Student: What is the target, and where does the antibody sit on it?

Tutor: It is a cupin domain-containing protein from Halobacterium, possibly just one domain of it. The modelled site spans several strands and neighbouring loops and is rich in aspartate and glutamate. All structures and binding outcomes here come from computation, not measurement.

Student: These are the sequences, numbered sequentially along each chain rather than by an antibody scheme.

Target: MTASETASHVVRRASDVEYETVDAADGMRKGVLLDDSDGAPNFAMRRFVLESGASVPEHTNEVEHEQYVLAGEYTVGIEGETYEVSAGDSLLVPAGAVHWYENDGDEEGAFICVVPNGDDSIELVE

Starting antibody Fv: VH: QVQLVESGGGVVQPGRSLRLSCAASGFIFRHYKMHWVRQAPGKGLEWVALIQMHGHKQYYSDSVKGRFTISRDNSKNTLYLQLKSLRPDDTAVYYCVGQGIRLDGEKEEHWGQGTLVTVSS VL: DIQMTQSPSSLSASIGDRVTITCRASRHIRDRLNWYQHKPGRAPKLLIYEASILQAGVPSRFSGSGSGTDFTFTISSLQPEDFATYYCQQYYGFIHAFGGGTKVDIK

Structure prediction before any mutation:
Amino acid sequence: MTASETASHVVRRASDVEYETVDAADGMRKGVLLDDSDGAPNFAMRRFVLESGASVPEHTNEVEHEQYVLAGEYTVGIEGETYEVSAGDSLLVPAGAVHWYENDGDEEGAFICVVPNGDDSIELVE
Amino acid sequence: QVQLVESGGGVVQPGRSLRLSCAASGFIFRHYKMHWVRQAPGKGLEWVALIQMHGHKQYYSDSVKGRFTISRDNSKNTLYLQLKSLRPDDTAVYYCVGQGIRLDGEKEEHWGQGTLVTVSS
Amino acid sequence: DIQMTQSPSSLSASIGDRVTITCRASRHIRDRLNWYQHKPGRAPKLLIYEASILQAGVPSRFSGSGSGTDFTFTISSLQPEDFATYYCQQYYGFIHAFGGGTKVDIK
Repeated sequence: MTASETASHVVRRASDVEYETVDAADGMRKGVLLDDSDGAPNFAMRRFVLESGASVPEHTNEVEHEQYVLAGEYTVGIEGETYEVSAGDSLLVPAGAVHWYENDGDEEGAFICVVPNGDDSIELVE
Repeated sequence: QVQLVESGGGVVQPGRSLRLSCAASGFIFRHYKMHWVRQAPGKGLEWVALIQMHGHKQYYSDSVKGRFTISRDNSKNTLYLQLKSLRPDDTAVYYCVGQGIRLDGEKEEHWGQGTLVTVSS
Repeated sequence: DIQMTQSPSSLSASIGDRVTITCRASRHIRDRLNWYQHKPGRAPKLLIYEASILQAGVPSRFSGSGSGTDFTFTISSLQPEDFATYYCQQYYGFIHAFGGGTKVDIK
């Protein structure tokens, strides 16, 4: 008895996503939704959660981040400008841009983040 | 060498005001949430106020809300507490406290040695 | 504001004893709880954050557990340098609060 598999596609259920704490942040969690381990060769899709009171200090990344806000209202600083964002907003954080996050609301924030595959390490700004 | 140095404490009459300062050095001040914590003589620790890294949000305990104002100047690496309408039960040692996170996810926390505020007639 | 009830207010113990201190929060605070050691003439020292995570450089005889409303701090084998006052602190959301403290004295 042989079952046929469609090896090139993936549907990941929300309940199957594993979340981990983001080390350079206070109160941020990251769930990898799809990436190269799933057969996606170009970019990774992640979902981030900003807990109430969460903060991420000024930092940079070597790759650009494209973001879509799913939930909550929170503050983003990008290259010295400050923005209040809410569900439905989109953001582009260019590679090397200095940015930070603060969730000063009572509700969780959440956003989708799409990055190129490769080095997405956080560098704190001195 | 990390330092938080409080100043501005002293003896004042009830109803008067004081301004406390906390000079920070040896760490990147703007990466830290800042707090004031006080300890009245013979009593335990009491949290007073919090200010976010970039100064746009402040939070207060009920005991000081409306009377105290926390602020920061990141260009001067300095935290402030303006104490107004002082009461005898505000008598305490006031500590400056900084909380941050290292790149590896470990918490860092720095405390000053405190400055004494005495409110008495 | 969330109140923290810390017990006991004081205790006497001998070197080598296991010491247990508890805190109860008036509302669910998840794991947003710190434990501090405070010795006279010194600033308080953070020992444990997020209820159970040991701060770097803190000896492994210190531990914490719990979540929600009930939290426990333990010293597995009391040492001479551990005689101090200990405080829990909740930091759920933006309004913080300390427990009343526990003075650990030599028996």

What does heavy D104N do?

Tutor: Predicted binding is weaker. Heavy Asp104, in CDR-H3, only grazes target Asp23, as does Asn. Removing an acid near another acid might seem helpful, but elsewhere heavy Met53 and His56 lose contact with target Glu102. The local contacts don't explain this.

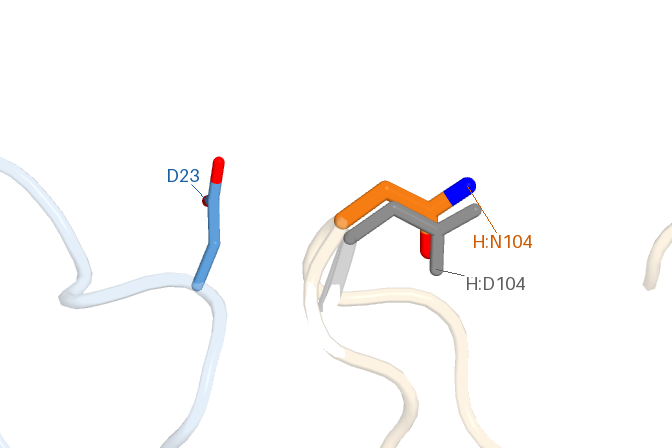
Heavy D104N is shown near target Asp23, with the old side chain gray, the new one orange and target residues blue. The close-ups each come from a single predicted structure, whose polar contacts are dashed; the discussion ignores those that don't recur across predictions.

Student: What about light F94K, in CDR-L3?

Tutor: It is predicted to boost binding. Phe lies against target Gly53, Asp104 and Gly105. Lys gives up Gly53 but hydrogen-bonds to the Asp104 backbone and forms a salt bridge with Asp106. A positive charge probably suits this acidic loop, even though heavy His56 loses hydrogen bonds. The edit joins the parent sequence.

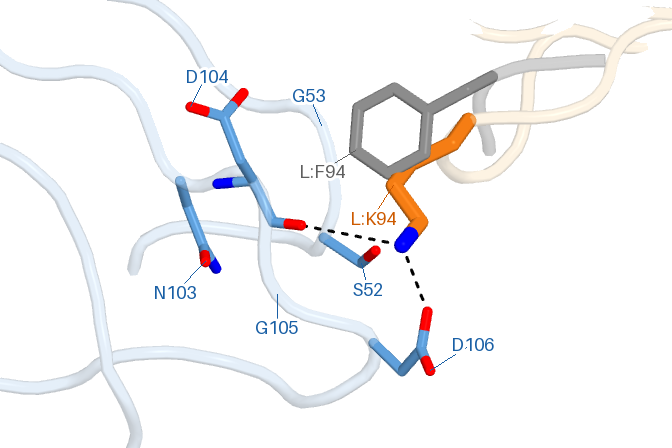
Light F94K is shown with target Gly53, Asp104, Gly105 and Asp106.

Student: And heavy K107L, in CDR-H3?

Tutor: It is predicted to destabilize the complex greatly. Lys hydrogen-bonds to the backbone of target Ala25, whereas Leu makes no lasting contact. Heavy Ile101, light Arg32 and light Lys94 each lose an interaction too, so the damage may come from a wider disturbance. The parent sequence keeps Lys.

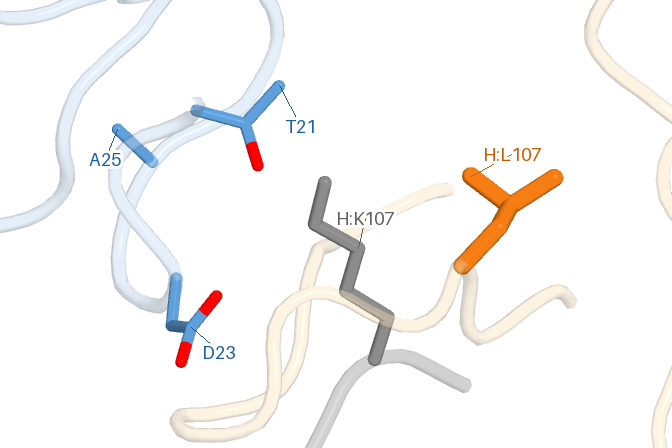
Heavy K107L is shown with target Thr21, Asp23 and Ala25.

Student: How does heavy I28E fare, in CDR-H1?

Tutor: This variant is predicted to bind far more weakly. Ile rests against target Glu126, while Glu hardly reaches it, and heavy Met53 and His54 lose contacts as well. Replacing a hydrophobic contact with a negative charge beside the target's acidic end probably causes repulsion.

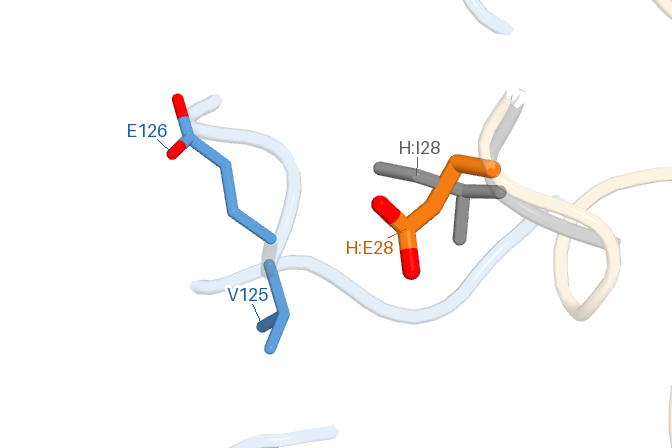
Heavy I28E is shown with target Val125 and Glu126.

Student: What happens with light G93F, in CDR-L3?

Tutor: It is predicted to be deleterious. Gly just brushes target Ser52 and Gly53. Phe finds no stable partner, and light Arg32 loses its salt bridge to target Asp26. The loop may need glycine's small size or backbone freedom.

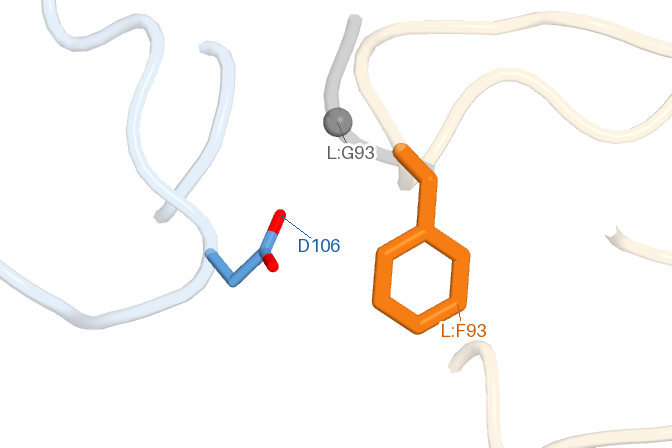
Light G93F is shown near target Asp106, with the old binder superposed on the new pose.

Student: And heavy H56R, in CDR-H2?

Tutor: Predicted binding is stronger. His lies against target Trp100, and Arg trades that contact for a salt bridge with target Glu84. Its length and positive charge seem to let it reach an acid that His leaves unpaired. This variant becomes the parent sequence.

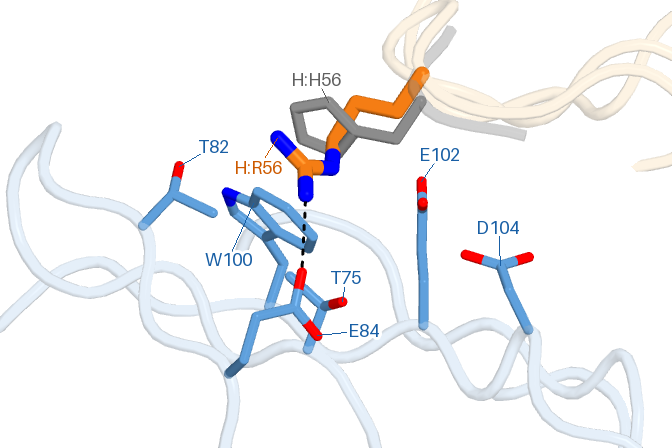
Heavy H56R is shown with target Glu84, Trp100, Glu102 and Asp104.

Student: What does heavy M53N do in the same loop?

Tutor: It is predicted to diminish binding. Met nestles against target Ser55, Val56, Pro57 and Glu102, while the shorter, polar Asn only skims that surface. The patch appears to want a nonpolar side chain.

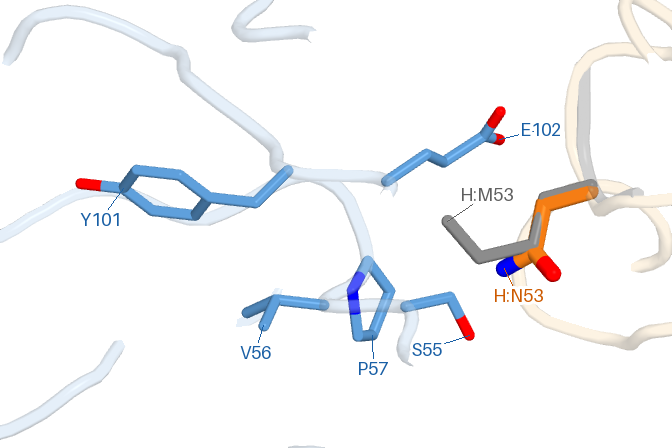
Heavy M53N is shown with target Ser55, Val56, Pro57 and Glu102.

Student: How about heavy K107Y?

Tutor: It is predicted to be neutral, so Lys stays. Like Leu, Tyr loses the hydrogen bond to target Ala25 and has no persistent contact, so that bond cannot be essential. The other interactions lost with Leu survive here, though the contacts don't show why the two differ.

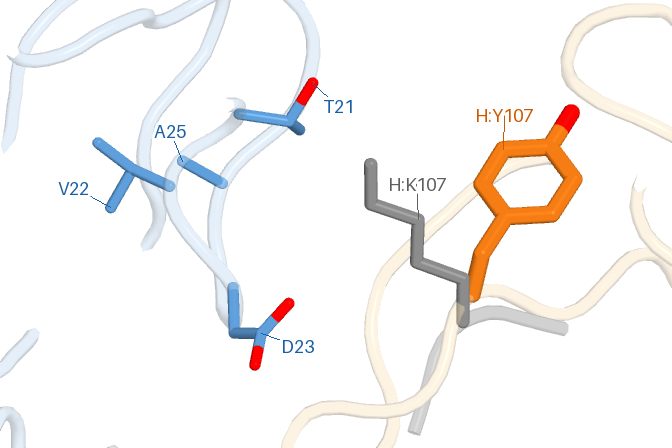
Heavy K107Y is shown with target Thr21, Val22, Asp23 and Ala25.

Student: And heavy Y59F, in CDR-H2?

Tutor: Predicted binding is about the same. Tyr hydrogen-bonds to target Asp104, and Phe, lacking the hydroxyl, leans against that residue instead. The ring seems sufficient, but with no gain the parent sequence keeps Tyr.

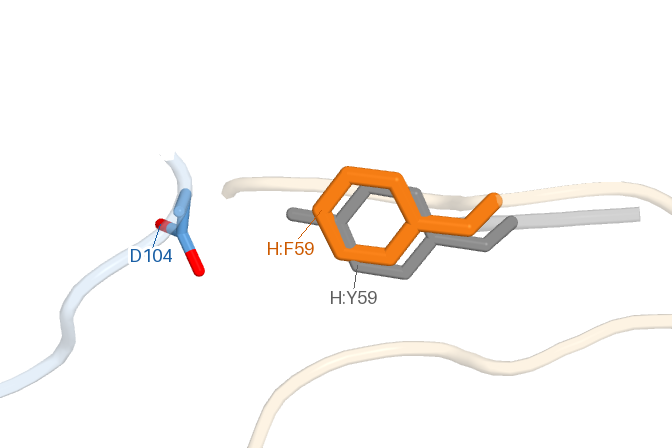
Heavy Y59F is shown with target Asp104.

Student: What comes of light G93D?

Tutor: It is predicted to destabilize the complex. Asp loses glycine's faint contact with target Ser52 and Gly53, and several heavy CDR-H2 contacts shift or vanish. Since both an aromatic and an acidic replacement do worse, the likelier explanation is that the loop prefers glycine itself.

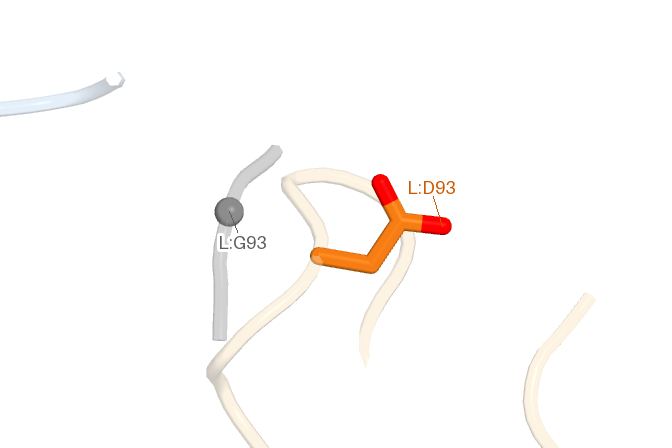
Light G93D is shown with the old binder superposed on the new pose and no target residue near enough to draw.

Student: What about heavy H54Y, in CDR-H2?

Tutor: The edit is predicted to be neutral. His contacts target Glu58 and Trp100. Tyr also lies against Pro57 and Glu102 and hydrogen-bonds to the Glu58 backbone. However, heavy Arg30 and Met53 lose contacts, so gains and losses may cancel. His stays.

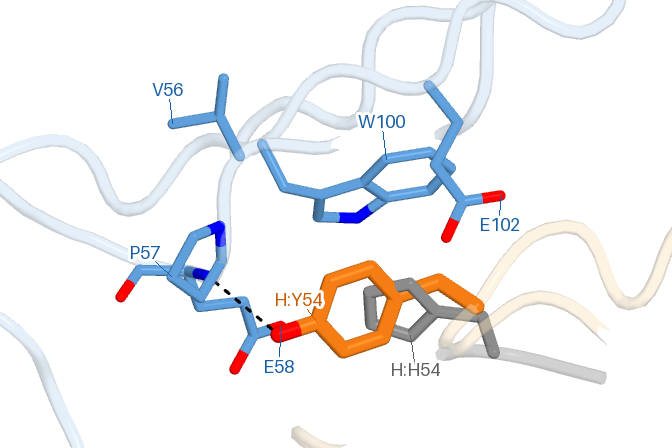
Heavy H54Y is shown with target Pro57, Glu58, Trp100 and Glu102.

Student: And heavy H31Y, in CDR-H1?

Tutor: The variant is predicted to bind more weakly. His sits against target Pro57 and hydrogen-bonds to the Val125 backbone. Tyr keeps both interactions and extends to Glu58 and Leu124, so the contacts don't explain the decline. Touching more of the target need not mean fitting it better.

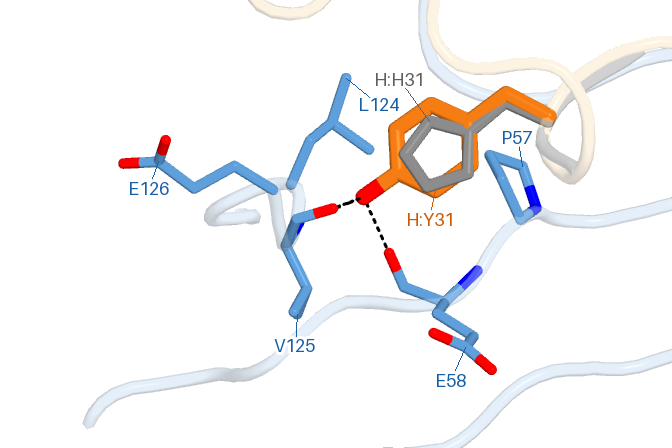
Heavy H31Y is shown with target Pro57, Glu58, Leu124 and Val125.

Student: What does heavy H31S do?

Tutor: It is predicted to diminish binding. Ser loses histidine's contact with target Pro57 and its hydrogen bond to Val125, and heavy Arg30 also lets go of the Val125 backbone. With larger and smaller replacements both worse, His may be about the right size.

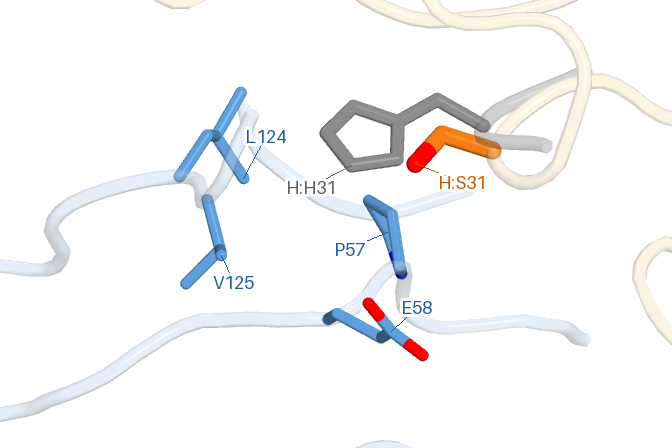
Heavy H31S is shown with target Pro57, Glu58, Leu124 and Val125.

Student: How does heavy R30L fare next door?

Tutor: Predicted binding is essentially unchanged. Arg forms a salt bridge with target Glu58 and hydrogen-bonds to the backbone of Val125 and Glu126, whereas Leu only rests against Glu58. Those polar bonds may barely repay the cost of displacing water. Arg remains in the parent sequence.

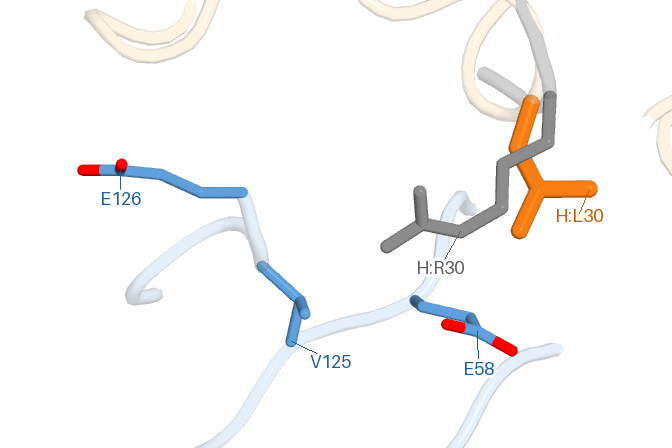
Heavy R30L is shown with target Glu58, Val125 and Glu126.

Student: And heavy M53L?

Tutor: It is predicted to be beneficial. Leu keeps methionine's contacts with target Ser55 and Pro57 but drops Val56 and Glu102, while heavy Gln52 gains a hydrogen bond to the backbone of target Gly53. Unlike Asn, Leu preserves the nonpolar character, and being less flexible than Met it may cost less to fix in place. The edit enters the parent sequence.

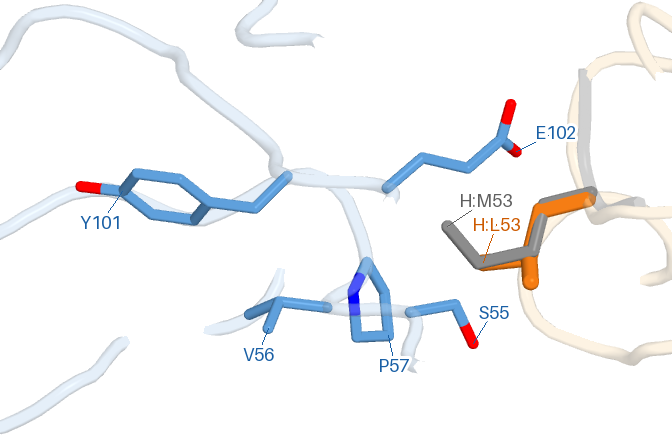
Heavy M53L is shown with target Ser55, Val56, Pro57 and Glu102.

Student: What happens with light R30S, in CDR-L1?

Tutor: Predicted binding is weaker. Arg lies close to the like-charged target Arg29 but forms a salt bridge with target Glu51. Ser reaches neither, and light Arg32 loses its salt bridge to target Asp26. The attraction apparently outweighs the repulsion, and Arg is retained.

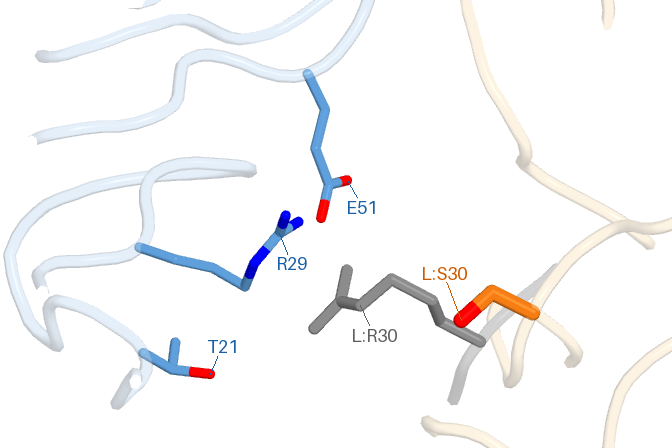
Light R30S is shown with target Thr21, Arg29 and Glu51.

Student: What about heavy K57R, in CDR-H2?

Tutor: It is predicted to be neutral. Lys lies against target Asp104, and Arg keeps that contact and adds a salt bridge. Perhaps Lys already supplies most of the electrostatic benefit. The parent sequence is unchanged.

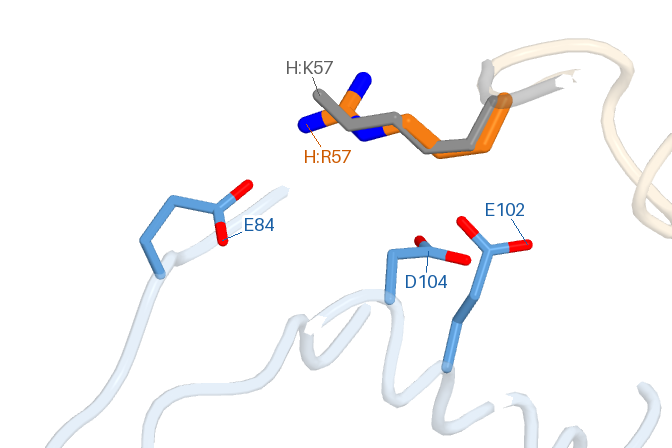
Heavy K57R is shown with target Glu84, Glu102 and Asp104.

Student: Which design is best overall?

Tutor: The one carrying light F94K and heavy H56R/M53L. It is predicted to bind far more tightly than the starting antibody, and its interface is modelled with confidence.

Final antibody Fv: VH: QVQLVESGGGVVQPGRSLRLSCAASGFIFRHYKMHWVRQAPGKGLEWVALIQLHGRKQYYSDSVKGRFTISRDNSKNTLYLQLKSLRPDDTAVYYCVGQGIRLDGEKEEHWGQGTLVTVSS VL: DIQMTQSPSSLSASIGDRVTITCRASRHIRDRLNWYQHKPGRAPKLLIYEASILQAGVPSRFSGSGSGTDFTFTISSLQPEDFATYYCQQYYGKIHAFGGGTKVDIK

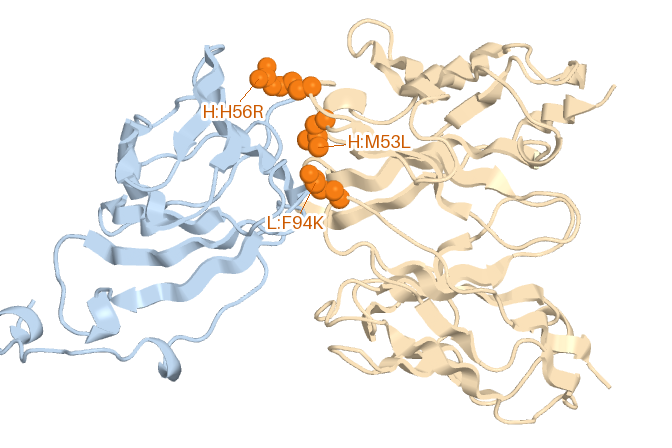
The final complex is shown with the target pale blue, the binder pale orange and the side chains that differ from the start as orange spheres.

Student: So what does this target want from a binder?

Tutor: The predictions favor positive side chains that reach unpaired acids: light Lys94 for target Asp106 and heavy Arg56 for target Glu84. They also favor keeping light Arg30 beside target Glu51. Light Arg32 and heavy Lys33 pair with target Asp26, and heavy Ile101 and Leu103 contact target Leu124, though none of those antibody positions is varied here.

Between the charges, the predictions favor well-fitted uncharged residues: heavy Leu53 on target Ser55 and Pro57, heavy His31 by target Pro57 and Val125, and heavy Ile28 against target Glu126. Light Gly93 and heavy Asp104 are best kept despite their slight contact. Heavy positions 30, 54, 57 and 59 tolerate the replacements tried, so an extra contact or salt bridge is no guarantee of gain.

The changes to avoid, by these predictions, are a polar residue like Asn at heavy 53, a larger or smaller one at heavy 31 and, above all, an acid at heavy 28 or Leu at heavy 107, where Lys and Tyr both serve.